Target, the TonB protein of Methylobacterium (possibly a single domain of it): MSSRLLTHGTVLLGLLLVPWPAQARTGVTPAVRNWLSALVTRIDAVDRTDRRGETRGAAGTVVVRVAIAPDGSVRQAEIESSSGSPGLDRRALRAVRGASPFKPPPAELLAETGVADLSVPVQFGP

Starting binder, a nanobody: QVQLQESGGGLVQAGGSLRLSCVASGRDFSDDAMVWFRQAPGKERKFVAAIVGTSTFYAESVKGRFTISRDNAKNTVHLQMNSLKPEDTAVYYCHSQDPSGLEEYWGKGTQVTVSS

Predicted structure:
Amino acid sequence: MSSRLLTHGTVLLGLLLVPWPAQARTGVTPAVRNWLSALVTRIDAVDRTDRRGETRGAAGTVVVRVAIAPDGSVRQAEIESSSGSPGLDRRALRAVRGASPFKPPPAELLAETGVADLSVPVQFGP
Amino acid sequence: QVQLQESGGGLVQAGGSLRLSCVASGRDFSDDAMVWFRQAPGKERKFVAAIVGTSTFYAESVKGRFTISRDNAKNTVHLQMNSLKPEDTAVYYCHSQDPSGLEEYWGKGTQVTVSS
Repeated sequence: MSSRLLTHGTVLLGLLLVPWPAQARTGVTPAVRNWLSALVTRIDAVDRTDRRGETRGAAGTVVVRVAIAPDGSVRQAEIESSSGSPGLDRRALRAVRGASPFKPPPAELLAETGVADLSVPVQFGP
Repeated sequence: QVQLQESGGGLVQAGGSLRLSCVASGRDFSDDAMVWFRQAPGKERKFVAAIVGTSTFYAESVKGRFTISRDNAKNTVHLQMNSLKPEDTAVYYCHSQDPSGLEEYWGKGTQVTVSS
């Protein structure tokens, strides 16, 4: 192929020069960041498909305390910090609960209780 | 050369406060996801807090006590730690990942020790 494949190192030589698992420390971190991004995306997708329009156009942030089991199911969801709007608060809880199940949370997110116990902001508008 | 440099660790009594900083250099980090992890001796690395866009996420064990923030003009992320407990004793690591997911970086860590 091109000479650039040789200058970047042959795939086999590159793998031998960077032995696994000595470089595995980078793999743990992307799992948490990627999972949080997927969580936000999932909640947003569920909210967008919610046919209740009672708070359409409203803006605010609701902080929801969630407990997520290793299988991704929501065990608990409750308002930790209200937006000041009961409508937005209800909408946030519906979106979080309706997003169950999430992808399985990585081990770094699991508390001693065996669940991912997190404070999650749910943002609306504008 | 991209680097992340943590600072602000130290020894503090229970109930005290510390403010950690992570200064990024080598490019603009305004669009990166920034995460704090911690690792106590003999334990696995655990998530503490993240800032992704304008959204902040916390482990419940630190919610209400720790605050993550970023100052994009200074390419810096902070972790304000209040009401510190002995169980918060760990090496704290700053981590970044760009929006594409192809570039990620770790700082070398800063020690936080909370005495009872």

The site combined a target helix, bearing V32, R33, L36 and V40, with a strand running through D117, S119 and P121. The nanobody met it with framework residues as well as its CDR loops. Numbering is sequential along each chain, and residues belong to the binder unless marked as the target's. All structures and outcomes here were computed, not measured.

## Candidate 1: T54S/P99Y

T54 in CDR2 grazed target Q123, and P99 in CDR3 grazed target R33. The predicted effect on binding, judged against the starting design, was a large reduction. No reliable pose emerged, and such faint original contacts did not explain why.

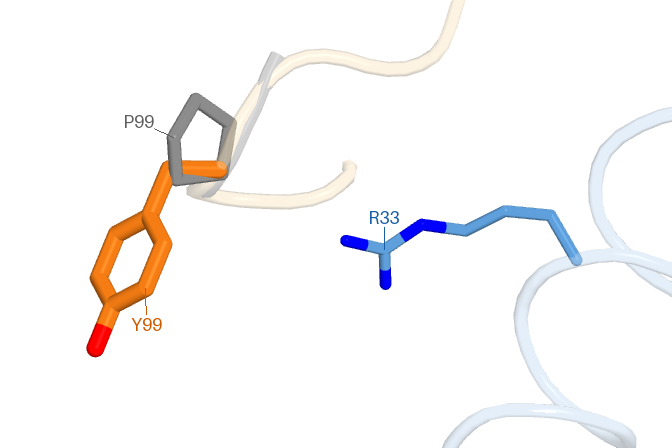
P99Y with target R33, showing the old side chain in gray, the new in orange and the target in blue. Throughout, dashed lines are the polar contacts of just the one model drawn; the discussion ignores those that don't recur across predictions.

## Candidate 2: S55R/Q97E

S55 in CDR2 brushed target P121 and Q123, while Q97 in CDR3 rested on target R33. This variant was predicted to be far better able to bind, and became the current lead. R55 packed against target V40 and Q123, hydrogen-bonding to the latter. E97 lay against target A31 and R33 and hydrogen-bonded to the backbone of target V32 and R33, while E104 gained contact with target R25. Arginine's reach and a carboxylate's fit to backbone amides may both have helped.

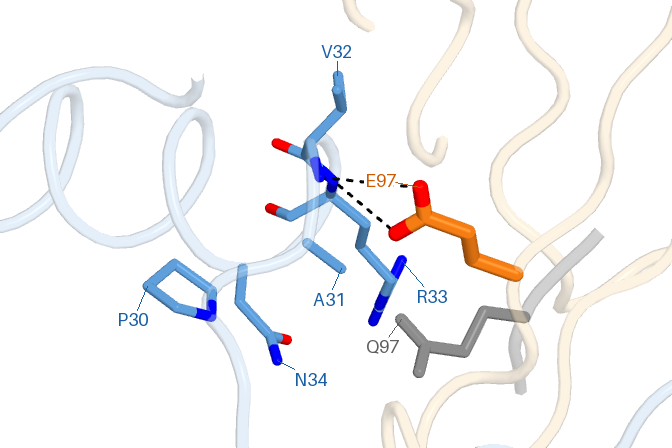
Q97E with target residues P30 through N34.

## Candidate 3: Y58Q/E104F

Y58 in CDR2 shared a backbone hydrogen bond with target S119, and E104 in CDR3 formed a salt bridge with target R25. The variant was expected to bind far less tightly than the current lead. Its pose was uncertain. Glutamine keeps the same backbone, but tyrosine's ring may have steadied that stretch; phenylalanine may also have suited position 104 poorly.

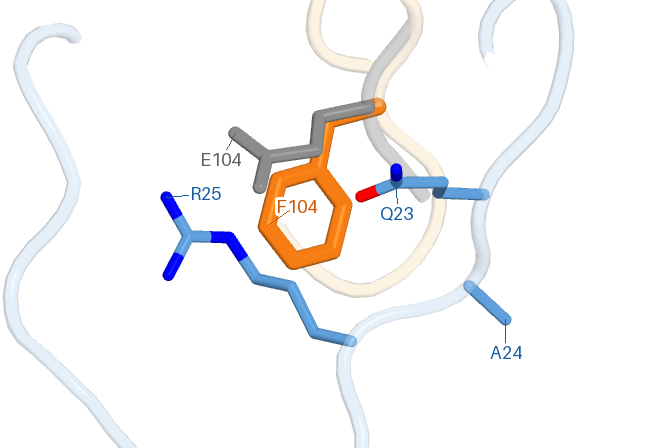
E104F with target Q23, A24 and R25.

## Candidate 4: A50L/F57W

In CDR2, A50 just reached target L36, and F57 packed against target L36, V40 and P121. The computed effect was a large drop in binding, with no dependable pose. Two larger side chains near target L36 may have crowded this hydrophobic patch.

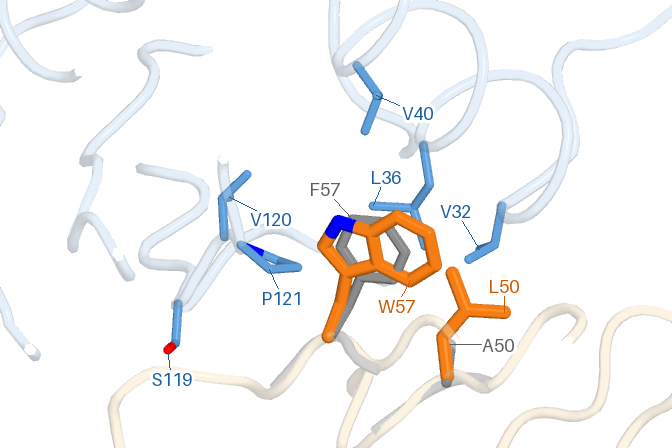
F57W and A50L with target residues including L36, V40 and P121.

## Candidate 5: V52L/P99D/E104H

V52 in CDR2 lay against target R33, which P99 grazed, and E104 paired with target R25. These mutations were predicted to leave the binder better able to bind, and all three entered the current lead. L52 packed on target L36 and S37, H104 met target T29, and D99 only brushed target R33. Framework F37 and W106 gained contact with target P30. The added nonpolar packing may have outweighed the lost salt bridge.

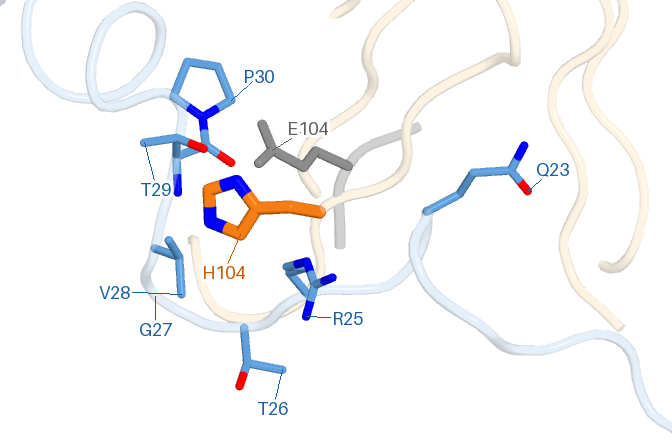
E104H with target residues including R25, T29 and P30.

## Candidate 6: T54L/G101V

T54 lightly touched target Q123, as G101 in CDR3 did target N34. The variant was expected to bind much more weakly than the current lead, and could not be placed reliably. Valine may have restricted a loop shape that glycine allowed, though T54L could equally have been responsible.

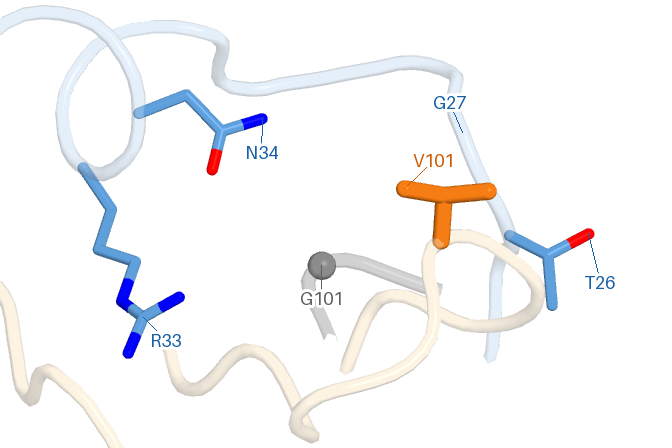
G101V with target T26, G27, R33 and N34.

## Candidate 7: A33E/R55L/D99W

A33 in CDR1 packed against target R33, which D99 brushed. R55 lay on target V40 and hydrogen-bonded to target Q123. The modelled effect on binding was a steep reduction, without a trustworthy pose. Leucine cannot make arginine's side-chain hydrogen bond, and the other two mutations may have crowded target R33.

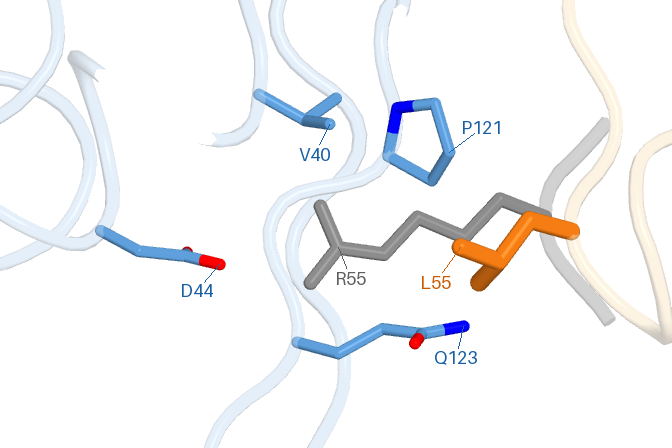
R55L with target V40, D44, P121 and Q123.

## Candidate 8: A50K/Y58E/D99E

A50 and D99 made glancing contact with target L36 and R33, respectively, and Y58 paired with the backbone of target S119. The variant was predicted to be far less able to bind, and its placement was unresolved. Lysine may have put a charge beside a hydrophobic surface, and the ring at 58 was again missing.

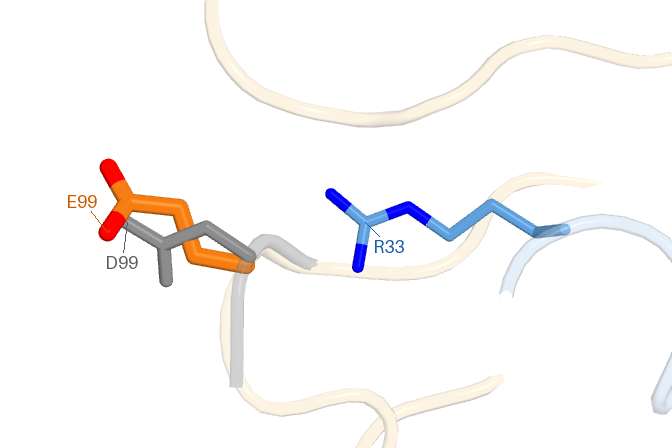
D99E with target R33.

## Candidate 9: F57H/D98A

F57 covered target L36, V40, V120 and P121, while D98 in CDR3 had a hydrogen bond involving backbone with target R33. The variant was expected to bind far less tightly than the current lead. No credible pose was found. Polar histidine probably matched the patch less well than phenylalanine, though D98A may have contributed.

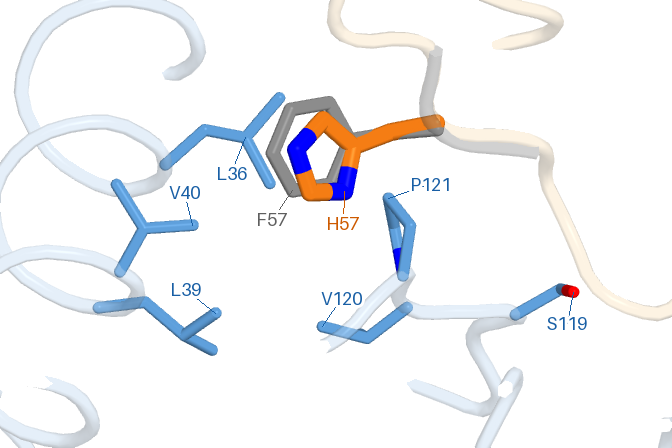
F57H with target residues including L36, V40, V120 and P121.

## Candidate 10: D98Q/L102I/H104F

In CDR3, D98 hydrogen-bonded to target R33, L102 skimmed target R25, and H104 rested on target T29. The predicted effect on binding was a large reduction, with the pose left uncertain. Losing D98 and placing phenylalanine at 104 had each accompanied an earlier drop, so either might have mattered.

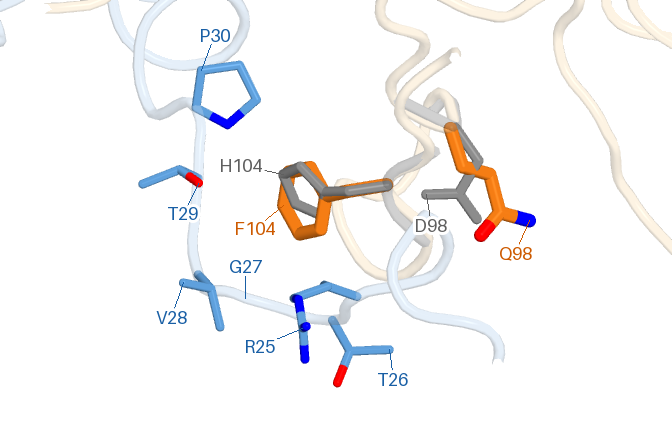
H104F and D98Q with target residues R25 through P30.

## Candidate 11: L52T/D99Y/Y105A

L52 packed on target L36 and S37, D99 grazed target R33, and Y105 in CDR3 had no stable contact. The variant was modelled as much less able to bind and gave no reliable pose. Shorter, polar threonine may have lost leucine's packing, or tyrosine may have been too bulky at 99.

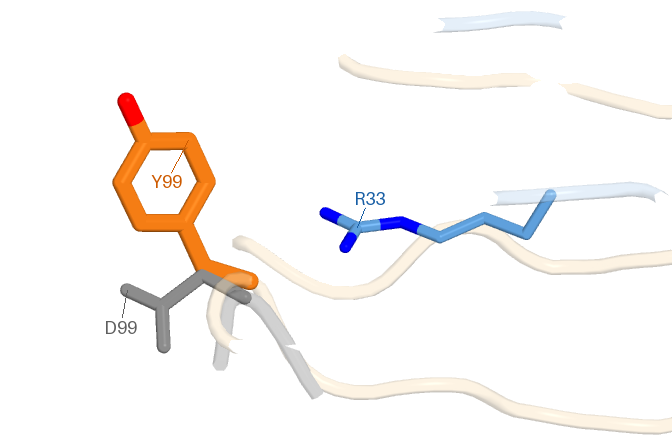
D99Y with target R33.

## Candidate 12: E97Y/Y105Q

E97 lay against target R33, while Y105 made no lasting contact. Binding was expected to be far weaker than for the current lead, and no pose was convincing. Trading an acid for a bulky ring beside the positively charged arginine was a plausible cause.

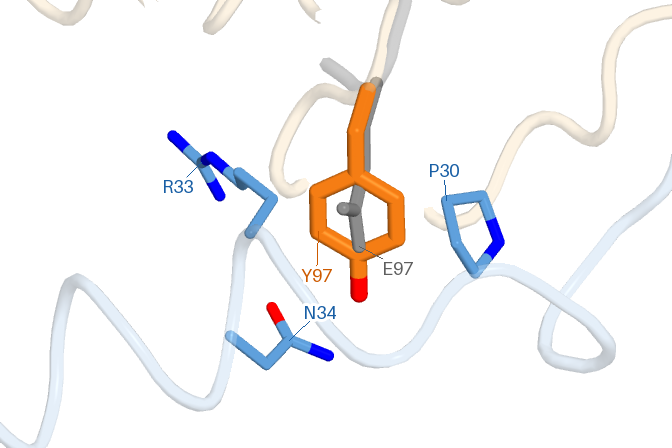
E97Y with target P30, R33 and N34.

## Candidate 13: A33V/D99F

Both old residues faced target R33, A33 closely and D99 faintly. The computed effect on binding was a large reduction. The replacements kept those contacts, and E97 and H104 reached target P30. However, F37, F47 and L52 lost their packing on target P30, V32 and L36, respectively. Extra bulk near target R33 may have shifted the binder off those hydrophobic contacts.

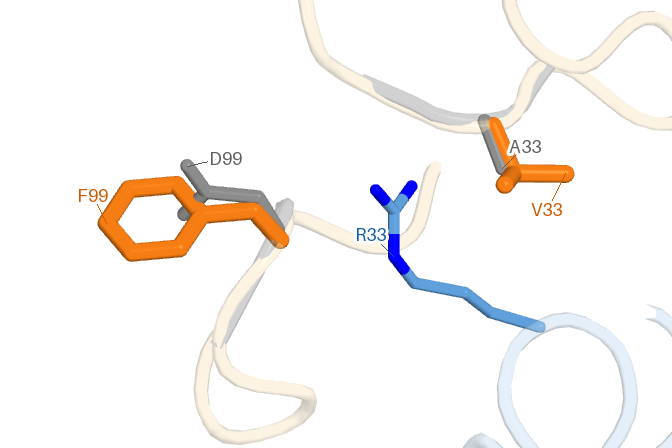
A33V and D99F with target R33.

## Candidate 14: A33T/L52V/R55S

A33 packed on target R33, L52 on target L36 and S37, and R55 on target V40 and Q123. The variant was predicted to be far less able to bind, with no dependable pose. Returning 52 and 55 to their shorter starting residues probably sacrificed reach, while threonine added bulk at 33.

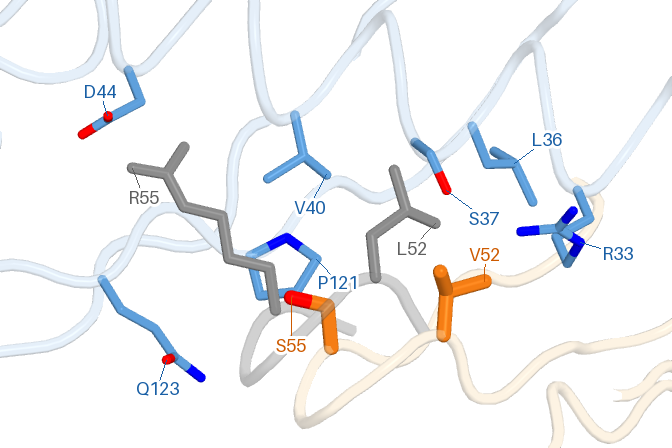
L52V and R55S with target residues including L36, S37, V40 and Q123.

## Candidate 15: A59S/Y105G

A59 in CDR2 brushed target D117 and L118, and Y105 had no consistent contact. The variant was expected to bind less tightly than the current lead. Local contacts were unchanged, but F37, F57 and H104 lost their packing on target P30, V120 and T29, respectively, suggesting a shift in how the binder sat.

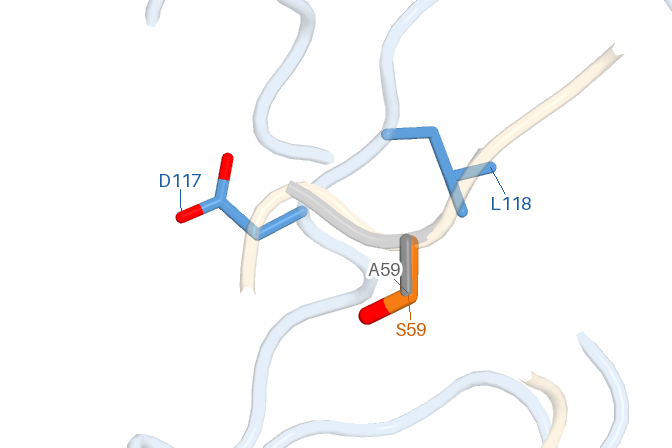
A59S with target D117 and L118.

## Candidate 16: L52V/E97Q

L52 rested on target L36 and S37, and E97 on target R33. The predicted effect of restoring both starting residues was a large reduction in binding. The pose was unresolved; leucine's length, glutamate's charge or both may have been missed.

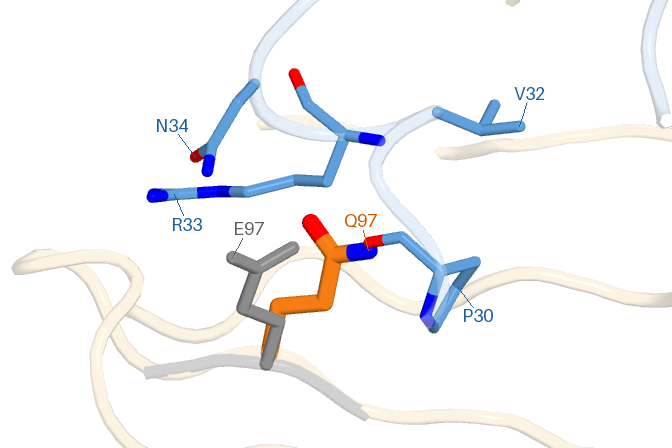
E97Q with target P30, V32, R33 and N34.

## Candidate 17: E103H/Y105G

E103 in CDR3 grazed target R25, while Y105 had no stable contact. The variant was predicted to be better able to bind, and became the current lead. Neither new residue held a contact, and E97 and H104 lost their packing on target R33 and T29, so the contacts did not explain the gain. Y105G had also appeared in candidate 15, which hinted that its partner mutation mattered, but neither was tested alone.

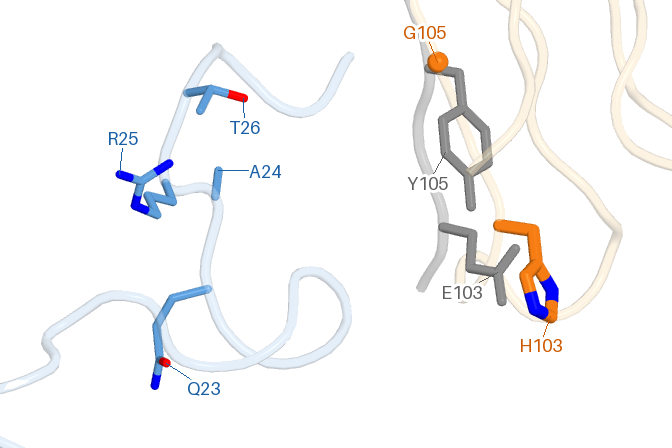
E103H and Y105G with target residues Q23 through T26.

## The final design

Candidate 17 was the best overall, carrying V52L/S55R/Q97E/P99D/E103H/E104H/Y105G. It had a confidently modelled interface and was predicted to bind far better than the start.

Final sequence: QVQLQESGGGLVQAGGSLRLSCVASGRDFSDDAMVWFRQAPGKERKFVAAILGTRTFYAESVKGRFTISRDNAKNTVHLQMNSLKPEDTAVYYCHSEDDSGLHHGWGKGTQVTVSS

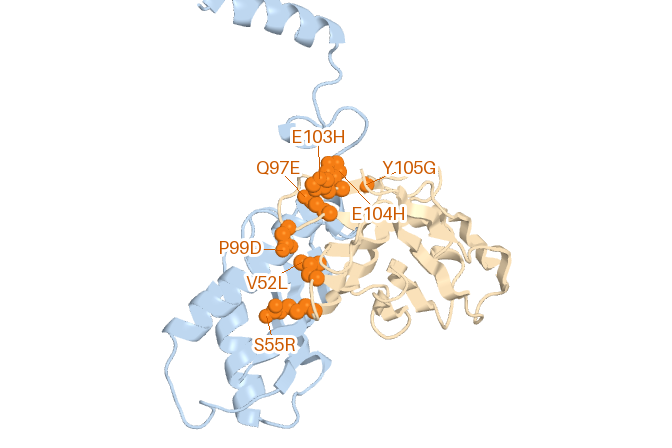
The whole final complex, with the target pale blue, the binder pale orange and the side chains changed from the start as orange spheres.

Against this target, the predictions favored a broad hydrophobic core. F37, F47, L52 and F57 together covered target P30, V32, L36, V40, L109, L118, V120 and P121. Backbone hydrogen bonds tied F47, Y58 and E60 to target E108, S119 and D117, respectively.

They also favored complementary charges around that core. In the final model, R55 paired with target D44, D99 with target R33 and E60 with target R65, while K43, R45 and K63 paired with target E112, E108 and E80. Acids at 97 and 98 were retained, although E97 ended without a clear contact.

The predictions argued against enlarging A33 or A50, shortening L52 or R55, replacing F57 or Y58, and placing aromatics at 99 or phenylalanine at 104. Because mutations always came in groups, these remained patterns across candidates rather than isolated effects.